# Antibody substitutions against a MIP18 family-like protein

The target was the MIP18 family-like domain-containing protein from unclassified Chloroflexota.

Target sequence: MAEDTTPIVSDAEKQEKVLNALQAVLDPEIGLSVIDLDLIREVVFANEEAEVKMVLTTPFCPYGPMLINQIQSVSEQAAEMPVKVTVLPDKWEAPPWLR

Starting Fv, with heavy (HC) and light (LC) chains each numbered sequentially: VH: QITLKESGPTLVKPTQTLTLTCTFSGFSRDKDIGSASWIRQPPGKALEWLASIPGADLKFYNPSLKSRLTVTKDTSKNQVVLTMTNMDPVDTATYYCARHFFEPSFYWGQGTLVTVSS VL: DIQMTQSPSSLSTSVGDRVTITCRASQDISNWFAWYQQKPGKAPKLLIYDATRLLSGVASRFSGSGSGTDFTFTISSLQPEDVATYFCQQYFSTHMTFGQGTKLEIK

In silico complex, binder last:
């Protein structure tokens, strides 16, 4: 084992930690995980900052800011770095099993 | 076609408790998330948000009215119920229920005028 | 809570004129902002959400602009059917709040 040191956490490992942590974040309208609802579209890392790209189940969502703040907070804790959340203009389509 | 209909008394005496029911119909979609908001409008005045009950186990109330308000839902009846205690003539207003779905929309009922007088 | 200050309170103008209504939020609300139309005896109707996005089926003469604290609603060419009261609304907070309204009339 090289030096018994903890390996440098890769972007892929940080991404996995973020996505795993986000499983606990529920959509307030549906009450299911943002991960299960496919709301989290991408997690990218640049310049010691992460960006979580997401969609909302409806573009006029009065609970959107609360959900975004929860996603940001949980992602920052999991990634141990600043996170910005970007809401994509894409229309959400419900997963087949939810239909 | 999604529709919302408010029902309840149209005349209430001061100090009484108002109970309003919003009934949703047109749920032909596979997943009904059951969220709603209650909003009132005194005659000739601005809209005032009262309470919201999203699909999860969450409830939100206007802080200035929180001690007087309770919102509940009964998903088996497609209903959301607002209770407002200790009514006063200043609470005379049209009461709306409103709901959004997955589309960019905010569907409103017709509203029901509630008059508070002796 | 977030105060929405709307201006003017009333406006009287002619068919074909450009109409401008403004709304100011007491704090930065990004684009969590909407415009509504309300005709007498009717429930409010959503016209614009996300500050600038026109709801499907709403006439293209309506538009919205702004972000943060200052928002503008425009009717490019006033039509007789546009006589109504117009409200702004923030949904940045779960405690949504509305402007006082602008009553629009035709001379």
């Amino acid at each position: 084992m090289a030096e018994d040191t903890t390996p440098i956490v890769s972007d892929a490992e940080k991404q996995e930690k973020v996505l795993n942590a986000l499983q606990a974040v529920l959509d307030p309208e549906i009450g299911l995980s943002v991960i299960d609802l496919d709301l989290i579209r991408e997690v990218v890392f640049a310049n010691e900052e992460a960006e979580v790209k997401m969609v909302l189940t409806t573009p006029f969502c009065p609970y959107g800011p609360m959900l975004i703040n929860q996603i940001q907070s949980v992602s920052e804790q999991a990634a141990e770095m600043p996170v910005k959340v970007t809401v994509l203009p894409d229309k959400w389509e419900a997963p087949p099993w939810l239909r | 076609q999604i529709t919302l209909k408010e029902s309840g008394p149209t005349l209430v005496k001061p100090t009484q408790t108002l109970t309003l029911t919003c009934t949703f119909s047109g749920f032909s979609r596979d997943k009904d998330i059951g969220s709603a908001s209650w909003i009132r409008q005194p005659p000739g005045k601005a809209l005032e948000w009262l309470a919201s009950i999203p699909g999860a186990d969450l409830k939100f109330y206007n802080p200035s009215l929180k001690s007087r308000l309770t919102v509940t839902k009964d998903t088996s009846k497609n209903q959301v119920v607002l209770t407002m205690t200790n009514m006063d003539p200043v609470d005379t207003a049209t009461y709306y229920c409103a709901r959004h779905f997955f589309e960019p929309s905010f569907y409103w009922g017709q509203g029901t005028l509630v008059t508070v007088s002796s | 809570d977030i105060q929405m200050t709307q201006s003017p309170s009333s406006l009287s103008t002619s068919v074909g004129d450009r109409v401008t209504i403004t709304c100011r939020a007491s704090q930065d609300i990004s684009n969590w902002f909407a415009w509504y139309q309300q005709k007498p005896g009717k429930a409010p109707k959503l016209l614009i959400y996300d500050a600038t996005r026109l709801l499907s089926g709403v006439a293209s003469r309506f538009s919205g602009s702004g972000s943060g604290t200052d928002f503008t609603f425009t009717i490019s060419s006033l039509q007789p059917e546009d006589v109504a009261t117009y409200f702004c609304q923030q949904y940045f907070s779960t405690h949504m709040t509305f402007g006082q309204g602008t009553k629009l009339e035709i001379k």

All structures and binding effects described here came from computation rather than measurement.

## HC F102->L and F106->E

These two CDR-H3 substitutions together had a neutral predicted effect, so the starting design remained the parent. HC F102 had rested against target I30, T57 and W92 and made a backbone hydrogen bond to target T58, whereas leucine held no lasting contact. Glutamate at HC 106 still lay against target F60. New contacts elsewhere, including HC S52 with target Y63, may have offset the loss.

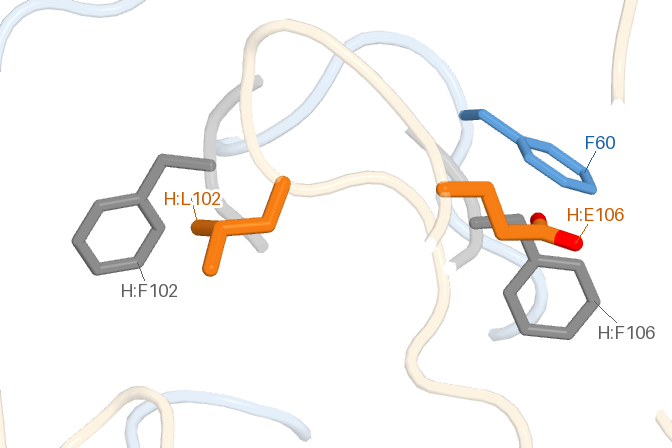
HC F102->L and F106->E with target F60, the old binder overlaid on the new pose, showing old side chains in gray, new ones in orange and target residues in blue. In every panel, a dashed line is a polar contact in that particular model; only those that persist from model to model count as bonds in the text.

## LC F92->Y

Adding a hydroxyl to this CDR-L3 ring left predicted binding essentially unchanged. Both rings only grazed target P65, which suggests that the position was too peripheral for so small a change to matter. The parent was kept.

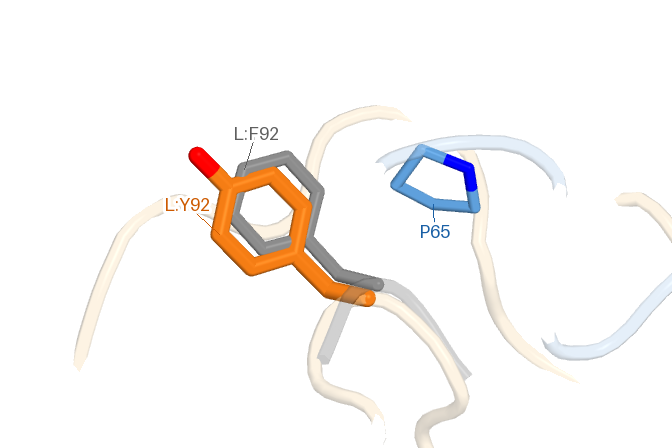
LC F92->Y beside target P65.

## HC L58->E

The predicted effect of this CDR-H2 substitution was positive, and the variant became the parent. Leucine had leaned on target P28, while glutamate had no stable partner, so the contacts did not explain the gain. A charged side chain may simply have suited a position open to water.

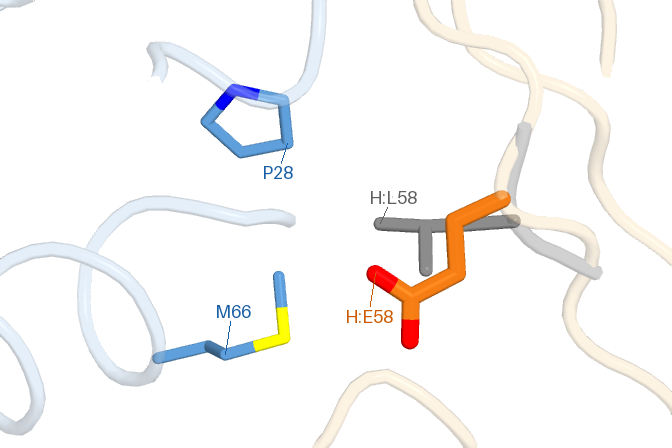
HC L58->E with target P28 and M66.

## HC P54->L and G55->A

Changing these CDR-H2 neighbors had a positive predicted effect, and both were carried forward. Proline had touched only target Y63 in the parent, but leucine also reached target P28 and M66. Alanine added packing against target E29 and I30, and the backbone hydrogen bond at this position moved from target E29 to P28.

Target Y63 also gained hydrogen bonds from HC S37 and S52 while losing contact with HC F60, and HC A56 let go of target P28. Fuller nonpolar packing and polar partners for the tyrosine plausibly helped, though neither substitution could be credited alone.

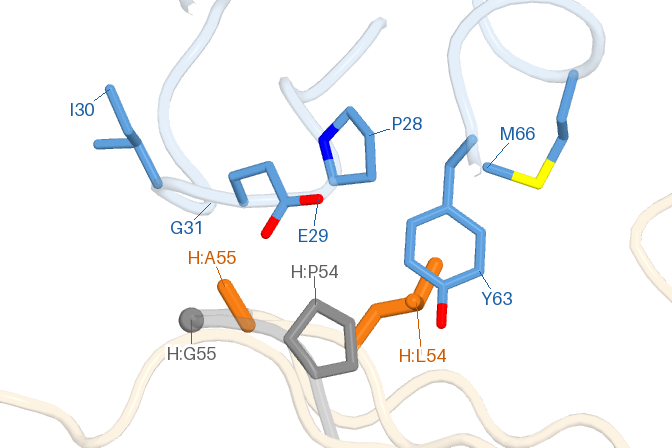
HC P54->L and G55->A among target P28, E29, I30, G31, Y63 and M66.

## HC L54->P and P104->A

Restoring the CDR-H2 proline while removing one from CDR-H3 was negative in the prediction, and the parent stayed. HC 54 no longer reached target M66, and both serine hydrogen bonds to target Y63 disappeared. HC 104 exchanged packing against target P59 for a backbone hydrogen bond to target T58. This fitted a useful role for HC L54, although a more flexible CDR-H3 could also have contributed.

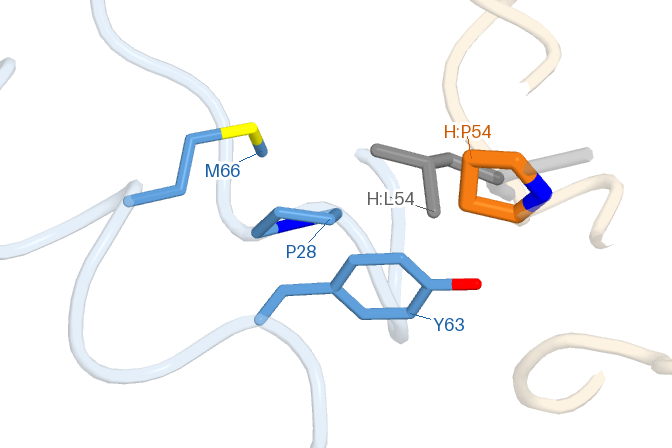
HC L54->P with target P28, Y63 and M66.

## HC H100->R

Arginine at this CDR-H3 position had a strongly negative predicted effect and was not kept. Histidine had nestled among target E29, P62 and Y63. Arginine formed a salt bridge with target E29 and touched T58 and F60, but left P62 and Y63. The compact ring probably fitted this space in a way that a long, charged side chain could not, even with an opposite charge nearby.

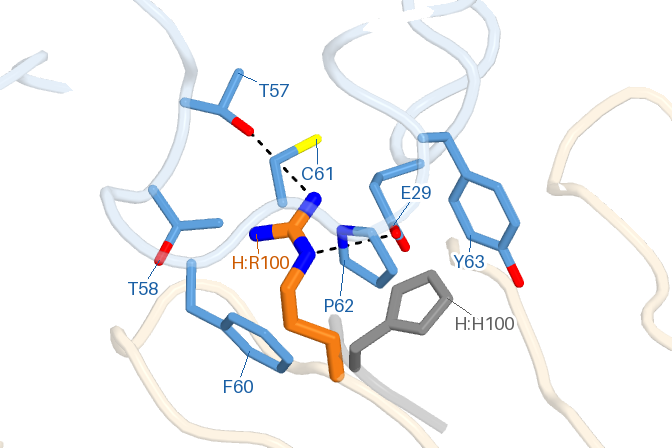
HC H100->R with target E29, T57, T58, F60, C61, P62 and Y63.

## HC L54->R and A55->S

For this CDR-H2 pair the predicted effect was strongly negative, leaving the parent in place. Leucine and alanine had covered target P28, E29, I30, Y63 and M66. The variant could not be placed reliably on the target, so its contacts were unknown. Polar side chains likely matched this largely nonpolar patch poorly.

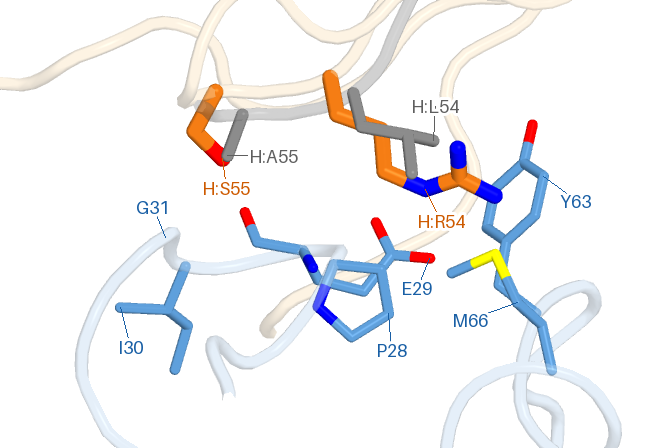
HC L54->R and A55->S overlaid on the parent's pose, with target P28, E29, I30, G31, Y63 and M66.

## HC E103->Y

This CDR-H3 substitution was set aside after a strongly negative predicted effect. Both glutamate and tyrosine made a backbone hydrogen bond to target T58, so the contacts offered no explanation. Glutamate may have supported the shape of the loop.

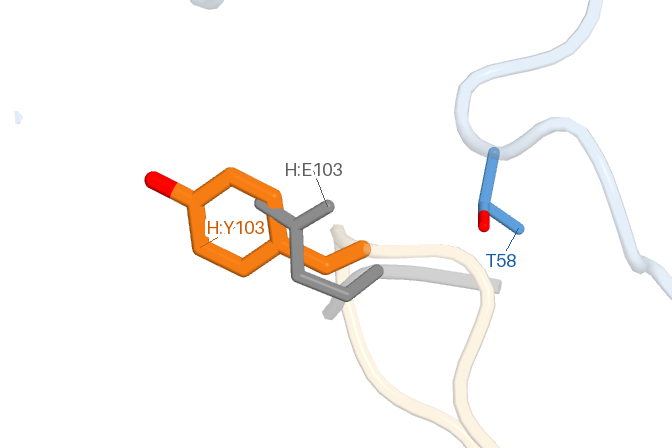
HC E103->Y beside target T58.

## HC E103->Q and LC Y49->W

Pairing a CDR-H3 substitution with one in the LC framework gave a large negative predicted effect, and neither was retained. Glutamine lost the backbone hydrogen bond to target T58 and merely brushed that residue. Tryptophan covered target P59 and F60, as tyrosine had. Given the result for HC E103->Y, losing the glutamate was a plausible cause, but the bulkier LC ring could not be excluded.

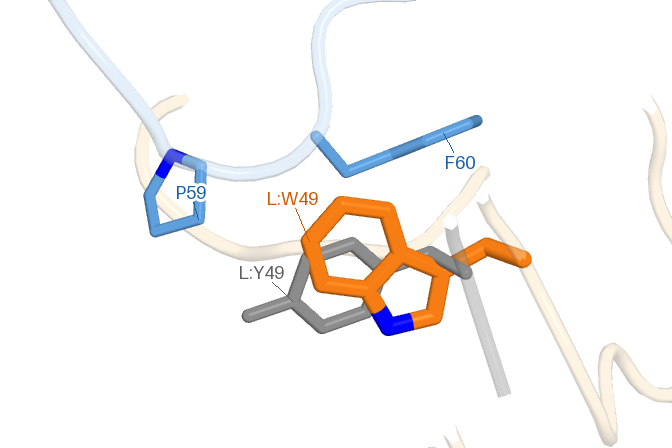
LC Y49->W with target P59 and F60.

## HC I33->Y and F102->L

Together, these CDR-H1 and CDR-H3 substitutions were positive in the prediction, making this variant the parent. Neither residue at HC 33 engaged the target consistently. HC F102 had by now lost its original contacts, and leucine recovered packing against target I30 and the backbone hydrogen bond to target T58. HC S35 also gained a backbone hydrogen bond to target E29 and contact with target Y63.

The same leucine had made no lasting contact in the first variant, so its fit apparently depended on its surroundings. Its contribution could not be separated from that of HC Y33.

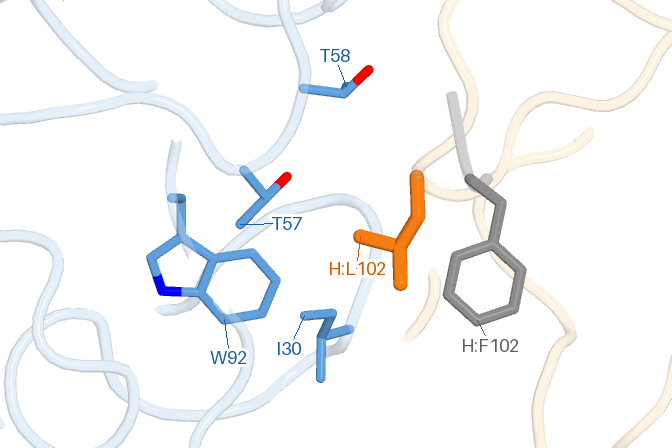
HC F102->L with target I30, T57, T58 and W92.

## HC R29->L and F106->E

A strongly negative predicted effect followed these CDR-H1 and CDR-H3 substitutions, and the parent stood. HC R29 had had no regular target partner, whereas HC F106 had lain against target F60. No reliable pose emerged for the variant. A charge beside that ring could have been costly, but HC F106->E had been tolerated in the first variant, so losing HC R29 or the changed background may have mattered.

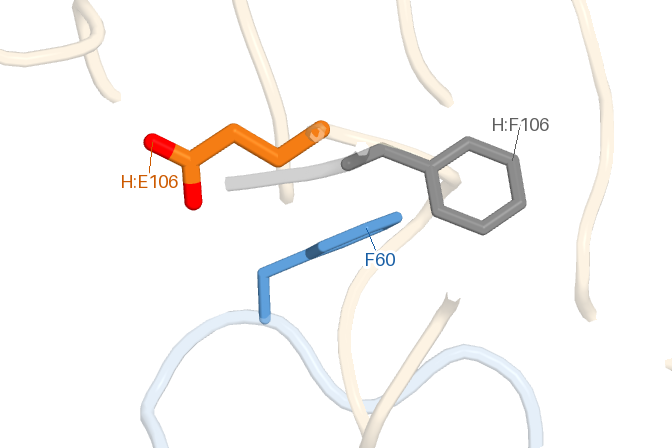
HC F106->E overlaid on the parent's pose, beside target F60.

## HC A36->D and F101->P

The predicted effect of this CDR-H1 and CDR-H3 pair was negative, and it was dropped. Proline gave up the contact between HC F101 and target E29, while HC 36 had no stable target contact in either form. Despite some new packing elsewhere, hydrogen bonds were lost from HC S35 to target E29 and from HC S37 to target Y63. An aspartate between those serines may have disturbed them, or proline may have distorted CDR-H3.

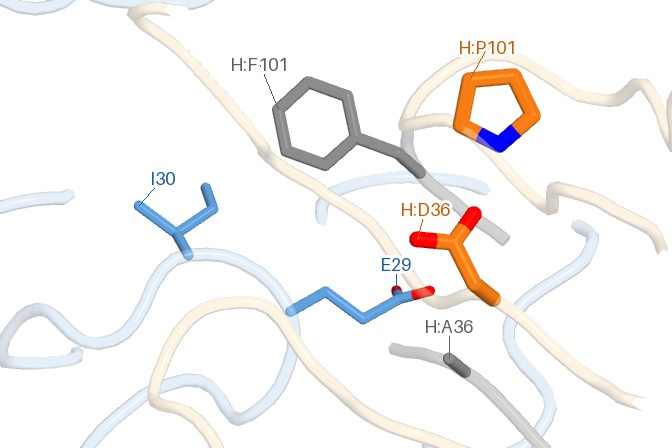
HC A36->D and F101->P with target E29 and I30.

## HC R29->Q and S52->W

These substitutions in CDR-H1 and CDR-H2 were strongly negative for predicted binding and were not adopted. Glutamine picked up a contact with target R99. Tryptophan still touched target Y63 but lacked serine's hydrogen bond to it. HC S37 lost its bond to that tyrosine too, and HC L54 left target M66. Crowding by the large ring was one likely cause, although this variant also removed HC R29.

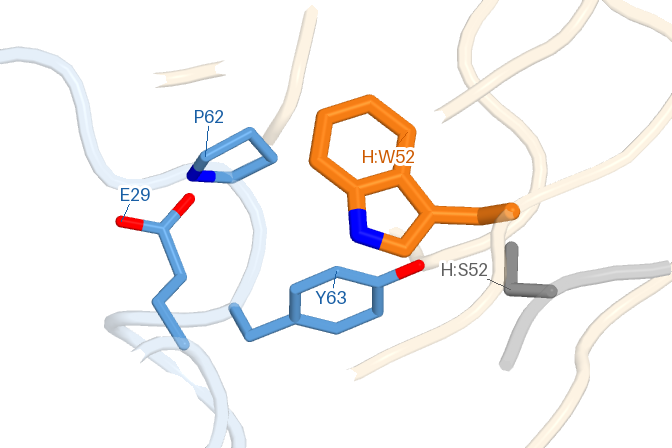
HC S52->W with target E29, P62 and Y63.

## HC F101->R

On its own, this CDR-H3 substitution had a large negative predicted effect, so the parent was unchanged. Phenylalanine had rested against target E29, while arginine formed no salt bridge there and only skimmed target T58. As at HC 100, positive charge seemed a poor replacement for a fitted ring.

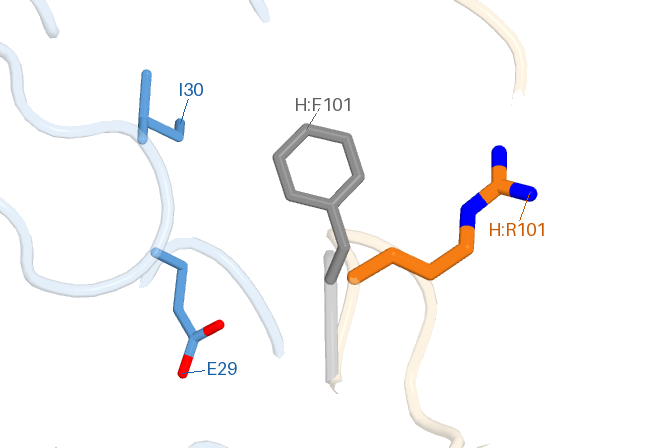
HC F101->R with target E29 and I30.

## HC A55->W and F60->H

The prediction for these CDR-H2 substitutions was negative, and the parent was retained. Tryptophan kept the backbone hydrogen bond to target P28 but shifted its packing from target E29 and I30 to I30 and G31. Histidine hardly reached target M66, which HC F60 had covered. HC L54 also lost target M66, and HC L102 traded target I30 for W92. Thinner coverage of the methionine may have hurt, with either substitution potentially responsible.

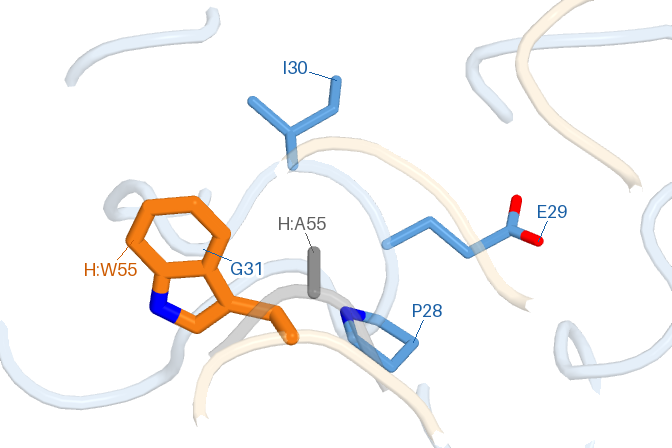
HC A55->W with target P28, E29, I30 and G31.

## The final design and what the target wanted

The best design carried HC I33->Y, P54->L, G55->A, L58->E and F102->L. Relative to the start, their combined predicted effect was strongly positive, and the interface was modelled with confidence.

Final sequence: VH: QITLKESGPTLVKPTQTLTLTCTFSGFSRDKDYGSASWIRQPPGKALEWLASILAADEKFYNPSLKSRLTVTKDTSKNQVVLTMTNMDPVDTATYYCARHFLEPSFYWGQGTLVTVSS VL: DIQMTQSPSSLSTSVGDRVTITCRASQDISNWFAWYQQKPGKAPKLLIYDATRLLSGVASRFSGSGSGTDFTFTISSLQPEDVATYFCQQYFSTHMTFGQGTKLEIK

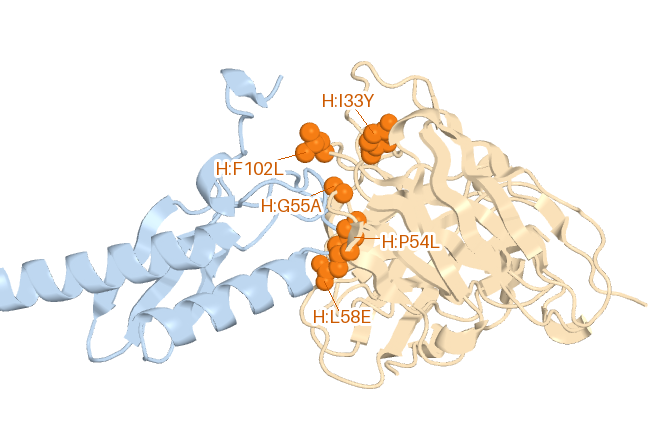
The final complex, with the target in pale blue, the binder in pale orange and side chains that differ from the start as orange spheres.

The predictions favored modest nonpolar side chains over target P28, I30, Y63 and M66: leucine at HC 54, alanine at HC 55 and, in this background, leucine at HC 102. Aromatic rings covered much of the remaining surface, with HC F60 on target M66 and LC W32 on target G64, P65 and I68. Target F60 was surrounded by HC F106 and LC L46, Y49 and Y91.

Around target E29 and Y63, the predictions favored compact hydrogen-bonding groups. HC S35 and H100 bonded to the glutamate, with the HC F101 ring alongside, and HC S37 and S52 bonded to the tyrosine. Glutamate was preferred at HC 58 and 103, although neither held a lasting target contact in the final model.

The clearest substitutions to avoid were arginine at HC 100 or 101 and tyrosine at HC 103, each tested alone. With less certainty, because they came in pairs, the predictions also disfavored polar residues at HC 54 and 55, tryptophan at HC 52 or 55, aspartate at HC 36 with proline at HC 101, and replacement of HC R29.